The starting design was an 81-residue minibinder of three helices, which laid its first helix across the target with support from the third. The target was UPF0235 protein CMM60_13155 from Alphaproteobacteria.

Target sequence: MLANDAPFAAVSGGVNVRVRLTPKAARDAIGGTAKDARGITALKATVTAPPEGGKANKTLIGMLAKSWRLAKTSISVKSGLTHRQKTLLVEGDTEMLMKKLMSWMEGISG

Starting sequence: SKKERRRIMLRMMIQFVEYKLKRIKNPRLKKKAFDLYLALKLALEGGGDEKEVRKMRKMFRRFLRMVEEEEKKEKEEKKKQ

Structure prediction before any mutation:
């Protein structure tokens, strides 16, 4: 079990973000957090795009970049490319990004 | 829920302090970081009470300012070669 179970984790060169992505959904949306069966916390996201050809991942990255006011090129899939549960890397100044994402997390309710 | 959001915030603060602990060189600041890490873990074990989380956020912000000041000082010292 990880010592820290949070959707955002500070790392050298940026922040790791855990996401649970549901493709082929009715809407593109970012909605709170969810735990898996092991209790691992991830940011919930839905996209209308299908999973094939990386389309869902591309839509996810675009939606997050817009929400966080970051360049799309700063966000990439680090692991879970073909799985619903993914880790993204947000590249940049670690301290600035953590403050930004923690502040953003306070603004999303429920 | 609001309670779960507070617990997630505590976990993020814990992770960030842990990240800084591995990188702080100043022993006095490292002790402050360790003390804050323990306080945050106790607040999390206590379930994330609103008043306790508010106190922890205050301490966390104060800590981040101290770290920022120390890093600025270290950069200025390196320019004195």
């Amino acid at each position: 079990m990880l010592a820290n179970d949070a959707p955002f984790a500070a790392v050298s060169g940026g922040v790791n973000v855990r996401v649970r992505l549901t493709p082929k959904a009715a809407r593109d949306a970012i909605g709170g957090t969810a735990k898996d069966a092991r209790g691992i916390t991830a940011l919930k996201a839905t996209v209308t795009a299908p999973p094939e050809g990386g389309k869902a991942n591309k839509t996810l990255i675009g939606m997050l970049a817009k929400s966080w006011r970051l360049a799309k090129t700063s966000i990439s899939v680090k692991s879970g490319l073909t799985h619903r549960q993914k880790t993204l890397l947000v590249e940049g100044d670690t301290e600035m990004l953590m403050k930004k994402l923690m502040s953003w997390m306070e603004g999303i309710s429920g | 829920s609001k309670k779960e959001r507070r617990r997630i915030m505590l976990r993020m603060m814990i992770q960030f302090v842990e990240y800084k602990l591995k990188r702080i060189k100043n022993p006095r600041l490292k002790k402050k970081a360790f003390d804050l890490y323990l306080a945050l873990k106790l607040a999390l074990e206590g379930g994330g009470d609103e008043k306790e989380v508010r106190k922890m956020r205050k301490m966390f912000r104060r800590f981040l300012r101290m770290v920022e000041e120390e890093e600025k000082k270290e950069k200025e010292e390196k320019k004195k070669q």

All structures and binding effects here were predicted by a model, and experiments might show something different.

The binder's Ile8, Met9, Met12, Phe16 and Tyr19 formed a largely hydrophobic ridge over a target surface that included Pro7, Phe8, Ala10, Met98, Met102 and Met105. Around it, the binder's Arg5 and Gln15 hydrogen-bonded to target backbone, while its Glu4, Lys20 and Arg57 formed salt bridges with target Lys35, Glu95 and Glu106, respectively.

The first mutant, F16A, was predicted to bind far worse than the start. In the first helix, Phe16 had rested against target Ala10, Glu95 and Met98; with alanine, the binder could not be placed reliably. A methyl group was probably too small to fill that space, and the replacement was dropped.

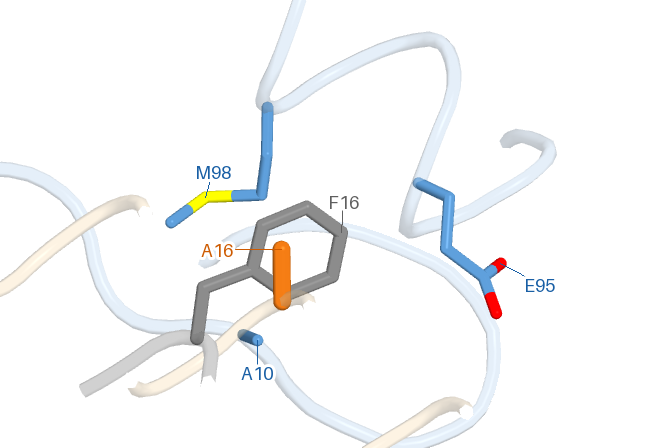
F16A beside target Ala10, Glu95 and Met98, with the old side chain gray, the new one orange and target residues blue. These views use one predicted model apiece and draw its polar contacts as dashes; the discussion ignores those that don't recur across predictions.

I8S with R57N was strongly disfavored by the calculation. Ile8 had packed against target Pro7, Thr33 and Thr41, and third-helix Arg57 had paired with target Glu106. No dependable bound arrangement emerged, so the cause could have been lost hydrophobic bulk, lost charge or both.

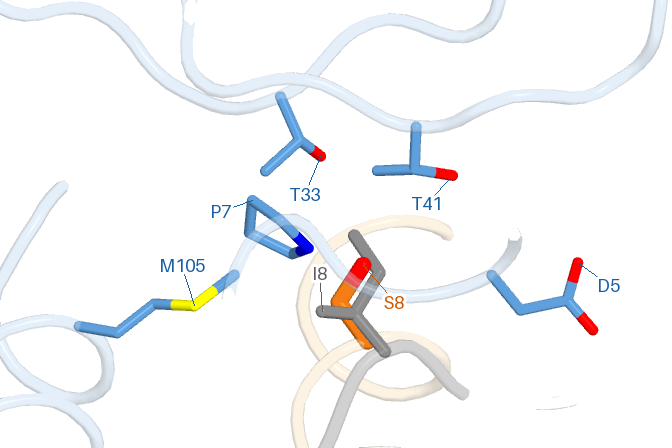
I8S near target Pro7, Thr33 and Thr41.

Also made from the start, I8V with Q15I underperformed in silico. The shorter Val8 only grazed target Pro7, Thr33 and Met105. Ile15 reached target Met98 but gave up glutamine's contacts with Asn4, Ala9 and Ala10, including a hydrogen bond to the Ala10 backbone that a hydrocarbon side chain cannot make. Either replacement might have been responsible, and neither was kept.

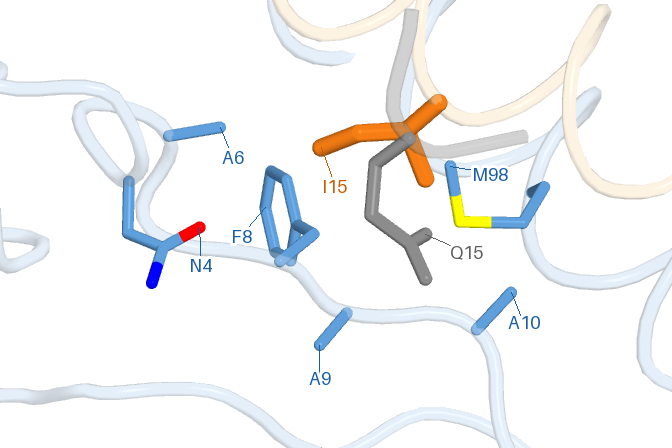
Q15I with target Asn4, Ala9, Ala10 and Met98.

R57K was superior by the score and became the parent sequence. Lysine preserved the salt bridge to target Glu106, while binder Met9 lost its contact with target Met102. These contacts did not explain the gain.

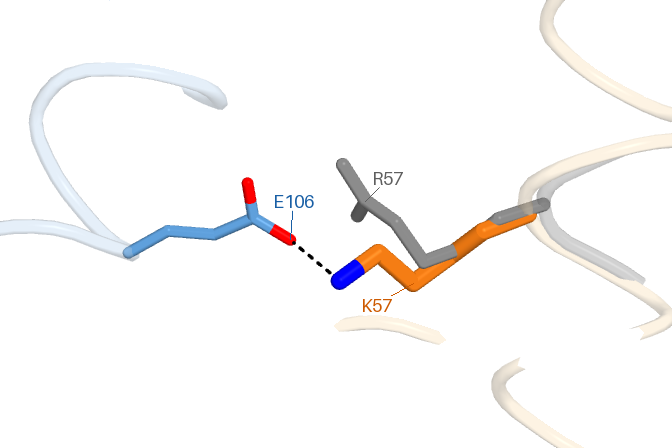
R57K opposite target Glu106.

On that parent sequence, R5K with Q15S was predicted to bind better, and both were carried forward. Arg5 had by then been lying against target Ser109, whereas Lys5 hydrogen-bonded to the backbone of Glu106 and Ile108, at a helix end where free carbonyls can suit a positive group. Ser15 shed glutamine's packing on target Ala9 and Ala10 but, unlike isoleucine, kept the backbone hydrogen bond. The binder's Ile8, Met9 and Met12 also gained contacts with target Met105, Met102 and Met98, respectively. The helix may have seated more snugly, though neither replacement was tested alone.

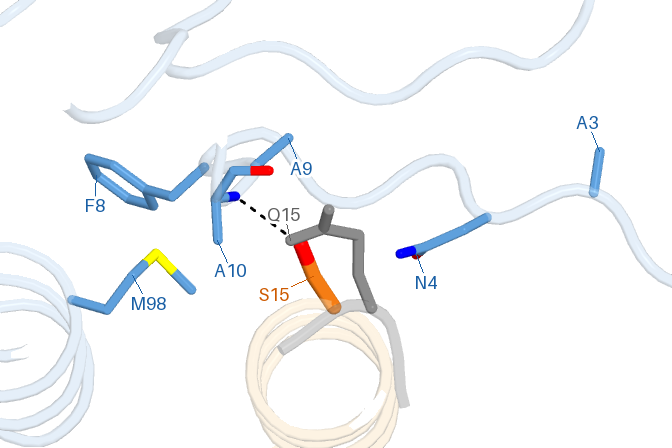
Q15S near target Phe8, Ala9 and Ala10.

The calculation favored the combination of R11Q, F16L and M66K, which became the new parent sequence. Arg11 had touched target Asn4, Asp5 and Ala6; Gln11 kept only Ala6. Leu16 still packed against target Glu95 and Met98, though no longer Lys99, suggesting that a sizable aliphatic group could replace the ring where alanine could not. Position 66, in the third helix, made no lasting contact either way. Elsewhere, binder Arg7 gained a hydrogen bond to target Thr41, and binder Glu68 lost a salt bridge to Lys99. The benefit could not be assigned to one replacement.

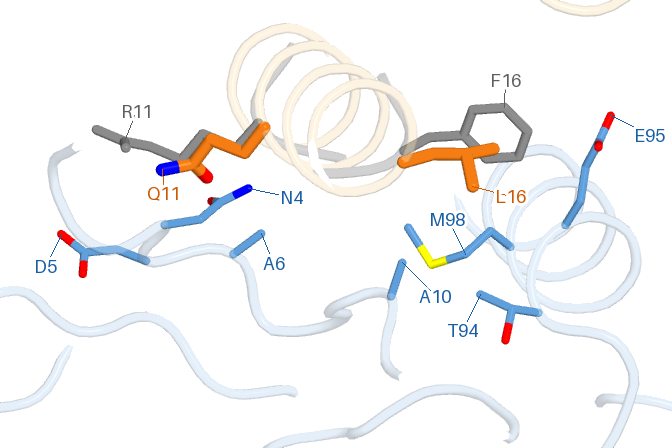
R11Q and F16L with target Asp5, Ala6, Glu95 and Met98.

M9L with L42K was predicted to be neutral and was not retained. Leu9 covered target Met102 and Glu106 as the similarly sized methionine had, and second-helix position 42 stayed off the interface.

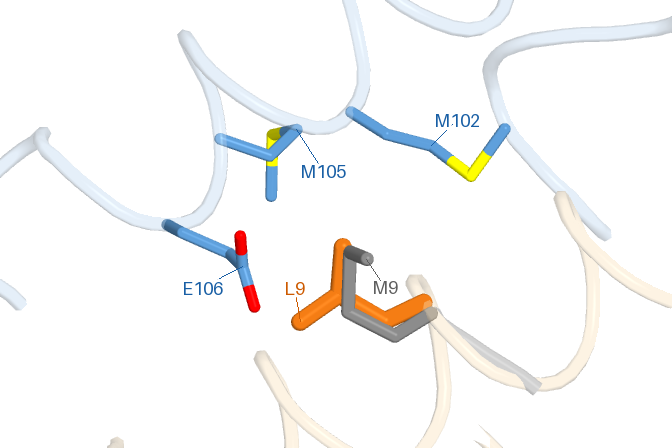
M9L beside target Met102, Met105 and Glu106.

K58R performed about as well as the parent sequence in silico and was left behind. This third-helix replacement conserved the charge, and neither side chain steadily engaged the target.

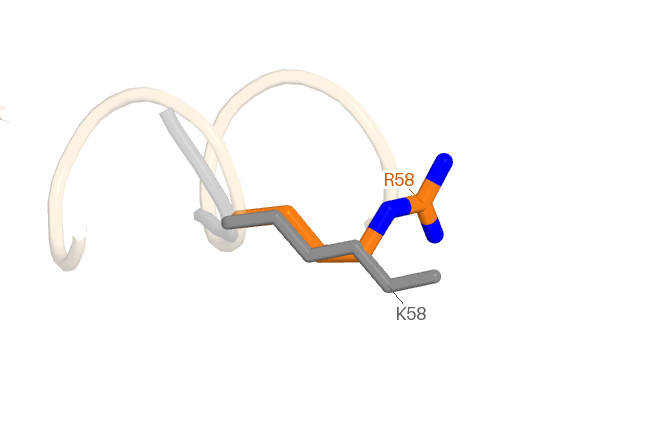
K58R, with no target residue close enough to draw.

In the loop after the first helix, K25R was neither favored nor disfavored by the calculation. Neither residue had a stable target contact. A backbone hydrogen bond between binder Ser1 and target Gly110 disappeared at no evident cost, and the parent sequence stood.

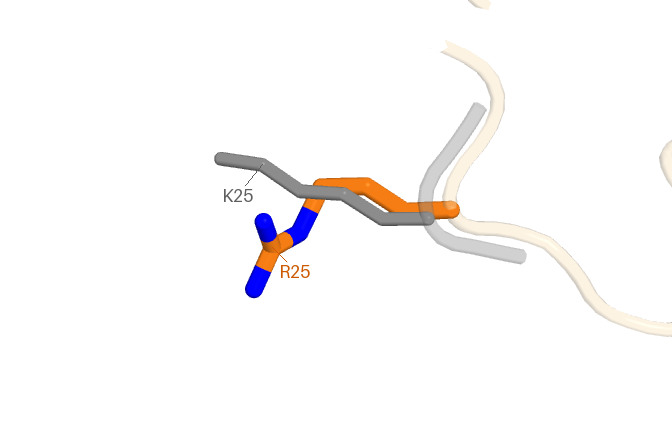
K25R, with no target residue nearby.

K2A left the score essentially unchanged and was not adopted. Although in the first helix, Lys2 had no persistent partner on the target, so trimming it probably removed little of use.

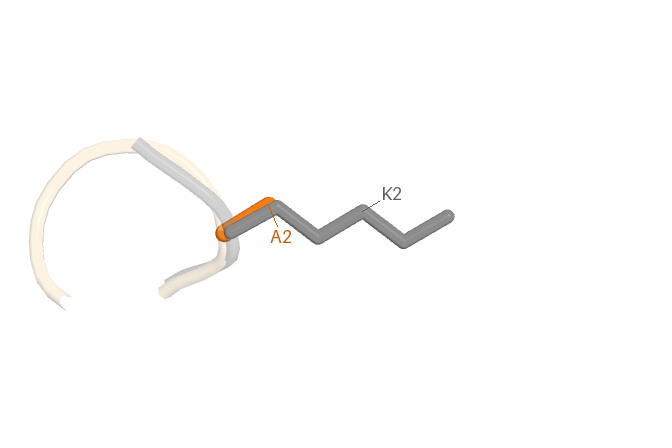
K2A, with no target residue within drawing range.

K5H with M12S was predicted to be deleterious and was discarded. His5 leaned on target Met105 and Ser109 but lacked lysine's hydrogen bonds to the Glu106 and Ile108 backbone. Met12 had nestled among target Phe8, Met98, Leu101 and Met102, of which the small, polar serine reached only Met102. Vacating that hydrophobic patch was a plausible cause, but could not be separated from the lost hydrogen bonds.

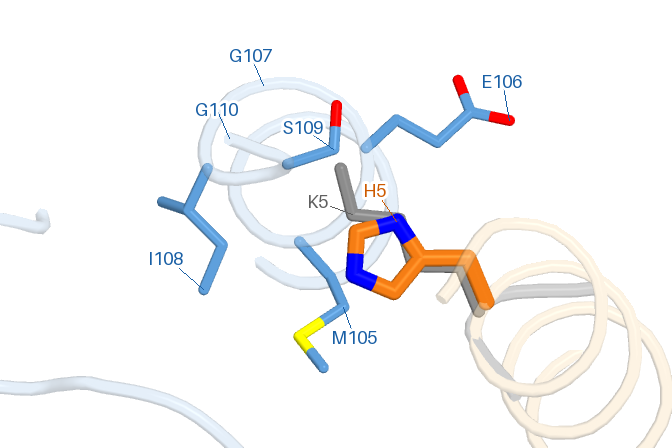
K5H near target Met105, Glu106, Ile108 and Ser109.

E18Q with E45A came out roughly level by the score, so the parent sequence remained. The pair removed negative charges from the first and second helices, at positions without steady target contacts before or after.

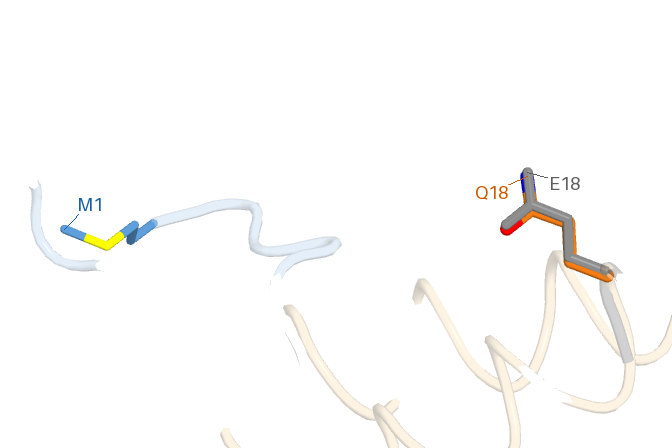
E18Q with target Met1.

For M9L with E71R, predicted binding was about the same, and neither was kept. Leu9 again held methionine's contacts. Third-helix Glu71 had sat near the like-charged target Glu95; arginine removed that apparent repulsion but formed no lasting salt bridge.

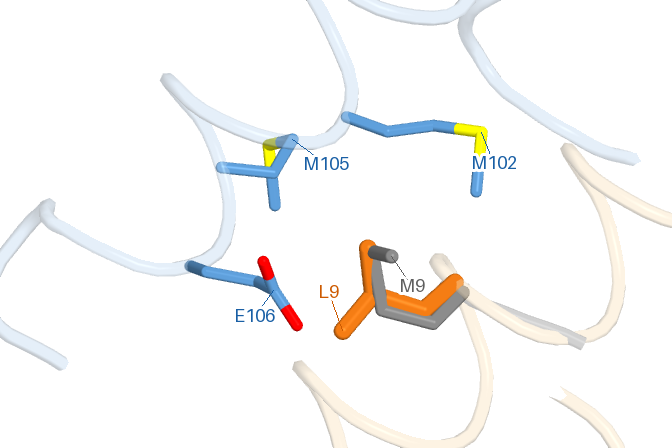
M9L alongside target Met102, Met105 and Glu106.

G46A made no appreciable difference in silico and was set aside. Alanine generally suits a helix better than glycine, but this second-helix site did not engage the target with either.

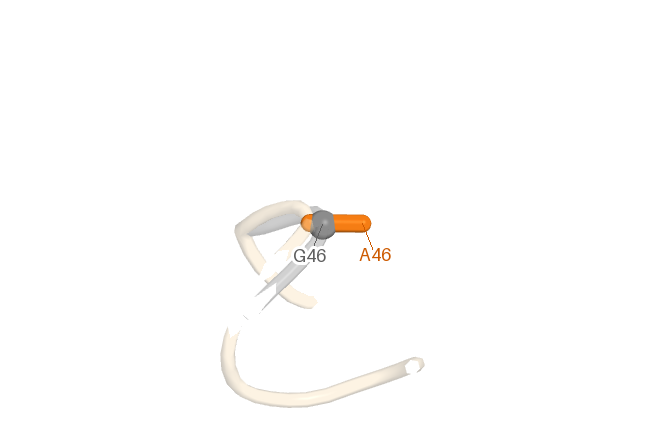
G46A, with no target residue near enough to show.

Together, M9L, E71R and K78D were predicted to be neutral, leaving the parent sequence in place. Leu9 still met target Met102 and Glu106, Arg71 again found no partner, and the charge reversal at position 78 lay outside the interface, late in the third helix.

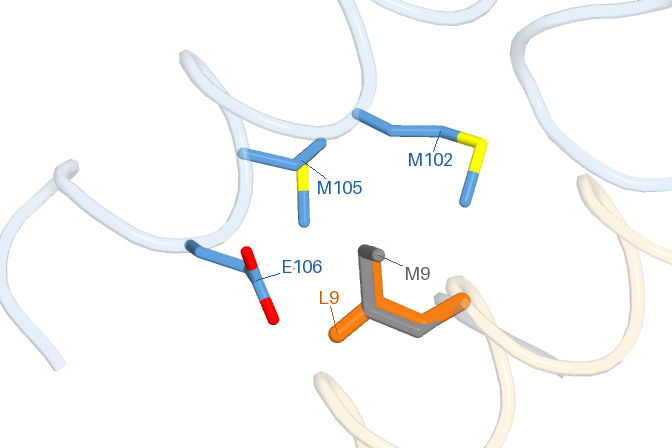
M9L facing target Met102, Met105 and Glu106.

M9L alone roughly matched the parent sequence by the score and was not taken up. With the same packing on target Met102 and Glu106, it indicated that the two hydrophobic side chains were interchangeable here.

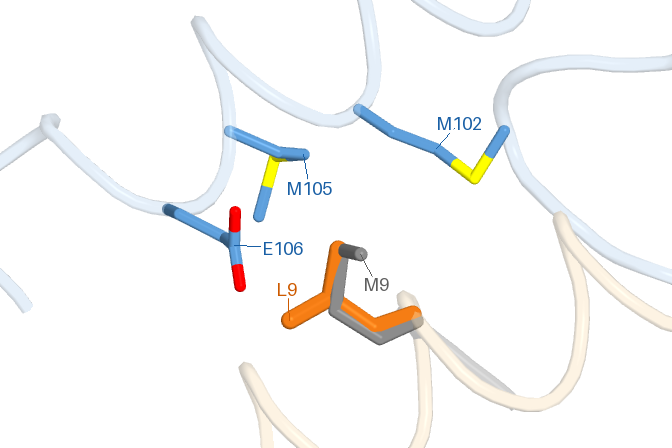
M9L and target residues Met102, Met105 and Glu106.

The calculation was indifferent to M9L with K20L, and the pair was not kept. Leu9 packed as before. First-helix Lys20 had lain against target Glu95 and formed a salt bridge with it, whereas Leu20 scarcely reached it. Since M9L alone was neutral, that bridge probably contributed little.

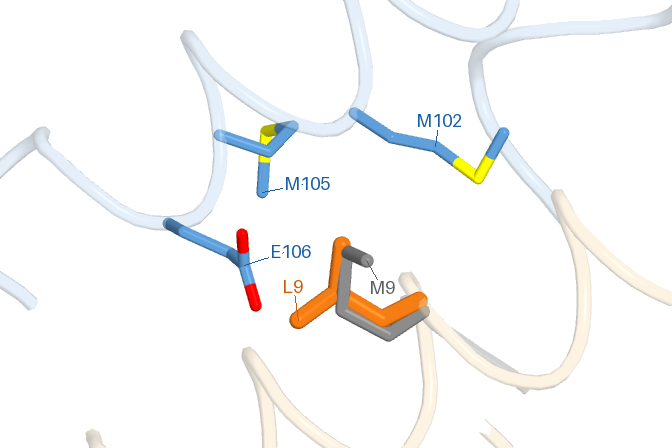
M9L next to target Met102, Met105 and Glu106.

The best design overall carried R5K, R11Q, Q15S, F16L, R57K and M66K. It was predicted to bind far better than the start, with a confidently modelled interface.

Final sequence: SKKEKRRIMLQMMISLVEYKLKRIKNPRLKKKAFDLYLALKLALEGGGDEKEVRKMKKMFRRFLRKVEEEEKKEKEEKKKQ

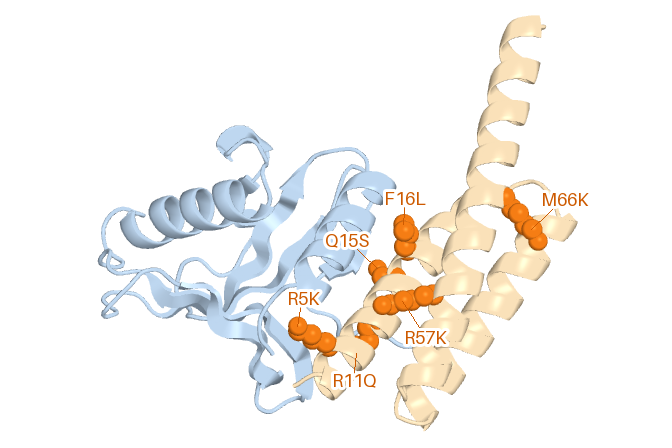
The whole final complex, with the target pale blue, the binder pale orange and side chains that differ from the start as orange spheres.

For this target, the predictions favored a binder helix with substantial hydrophobic side chains: isoleucine at 8 against target Pro7 and Thr33, methionine or leucine at 9 against Met102, methionine at 12 among Phe8, Met98, Leu101 and Met102, and leucine or phenylalanine at 16 against Met98. Binder Tyr19 and Phe60 extended that surface but were never varied. Around this core, the favored designs had Lys5 and Ser15 hydrogen-bonding to target backbone and Lys57 paired with target Glu106.

The clearest thing to avoid was shrinking binder position 16 to alanine. Smaller residues at 8 or 12, histidine at 5, isoleucine at 15 and asparagine at 57 were also disfavored, though only ever tested in pairs. Changing the charges facing target Glu95, or altering only positions away from the interface, brought no predicted gain.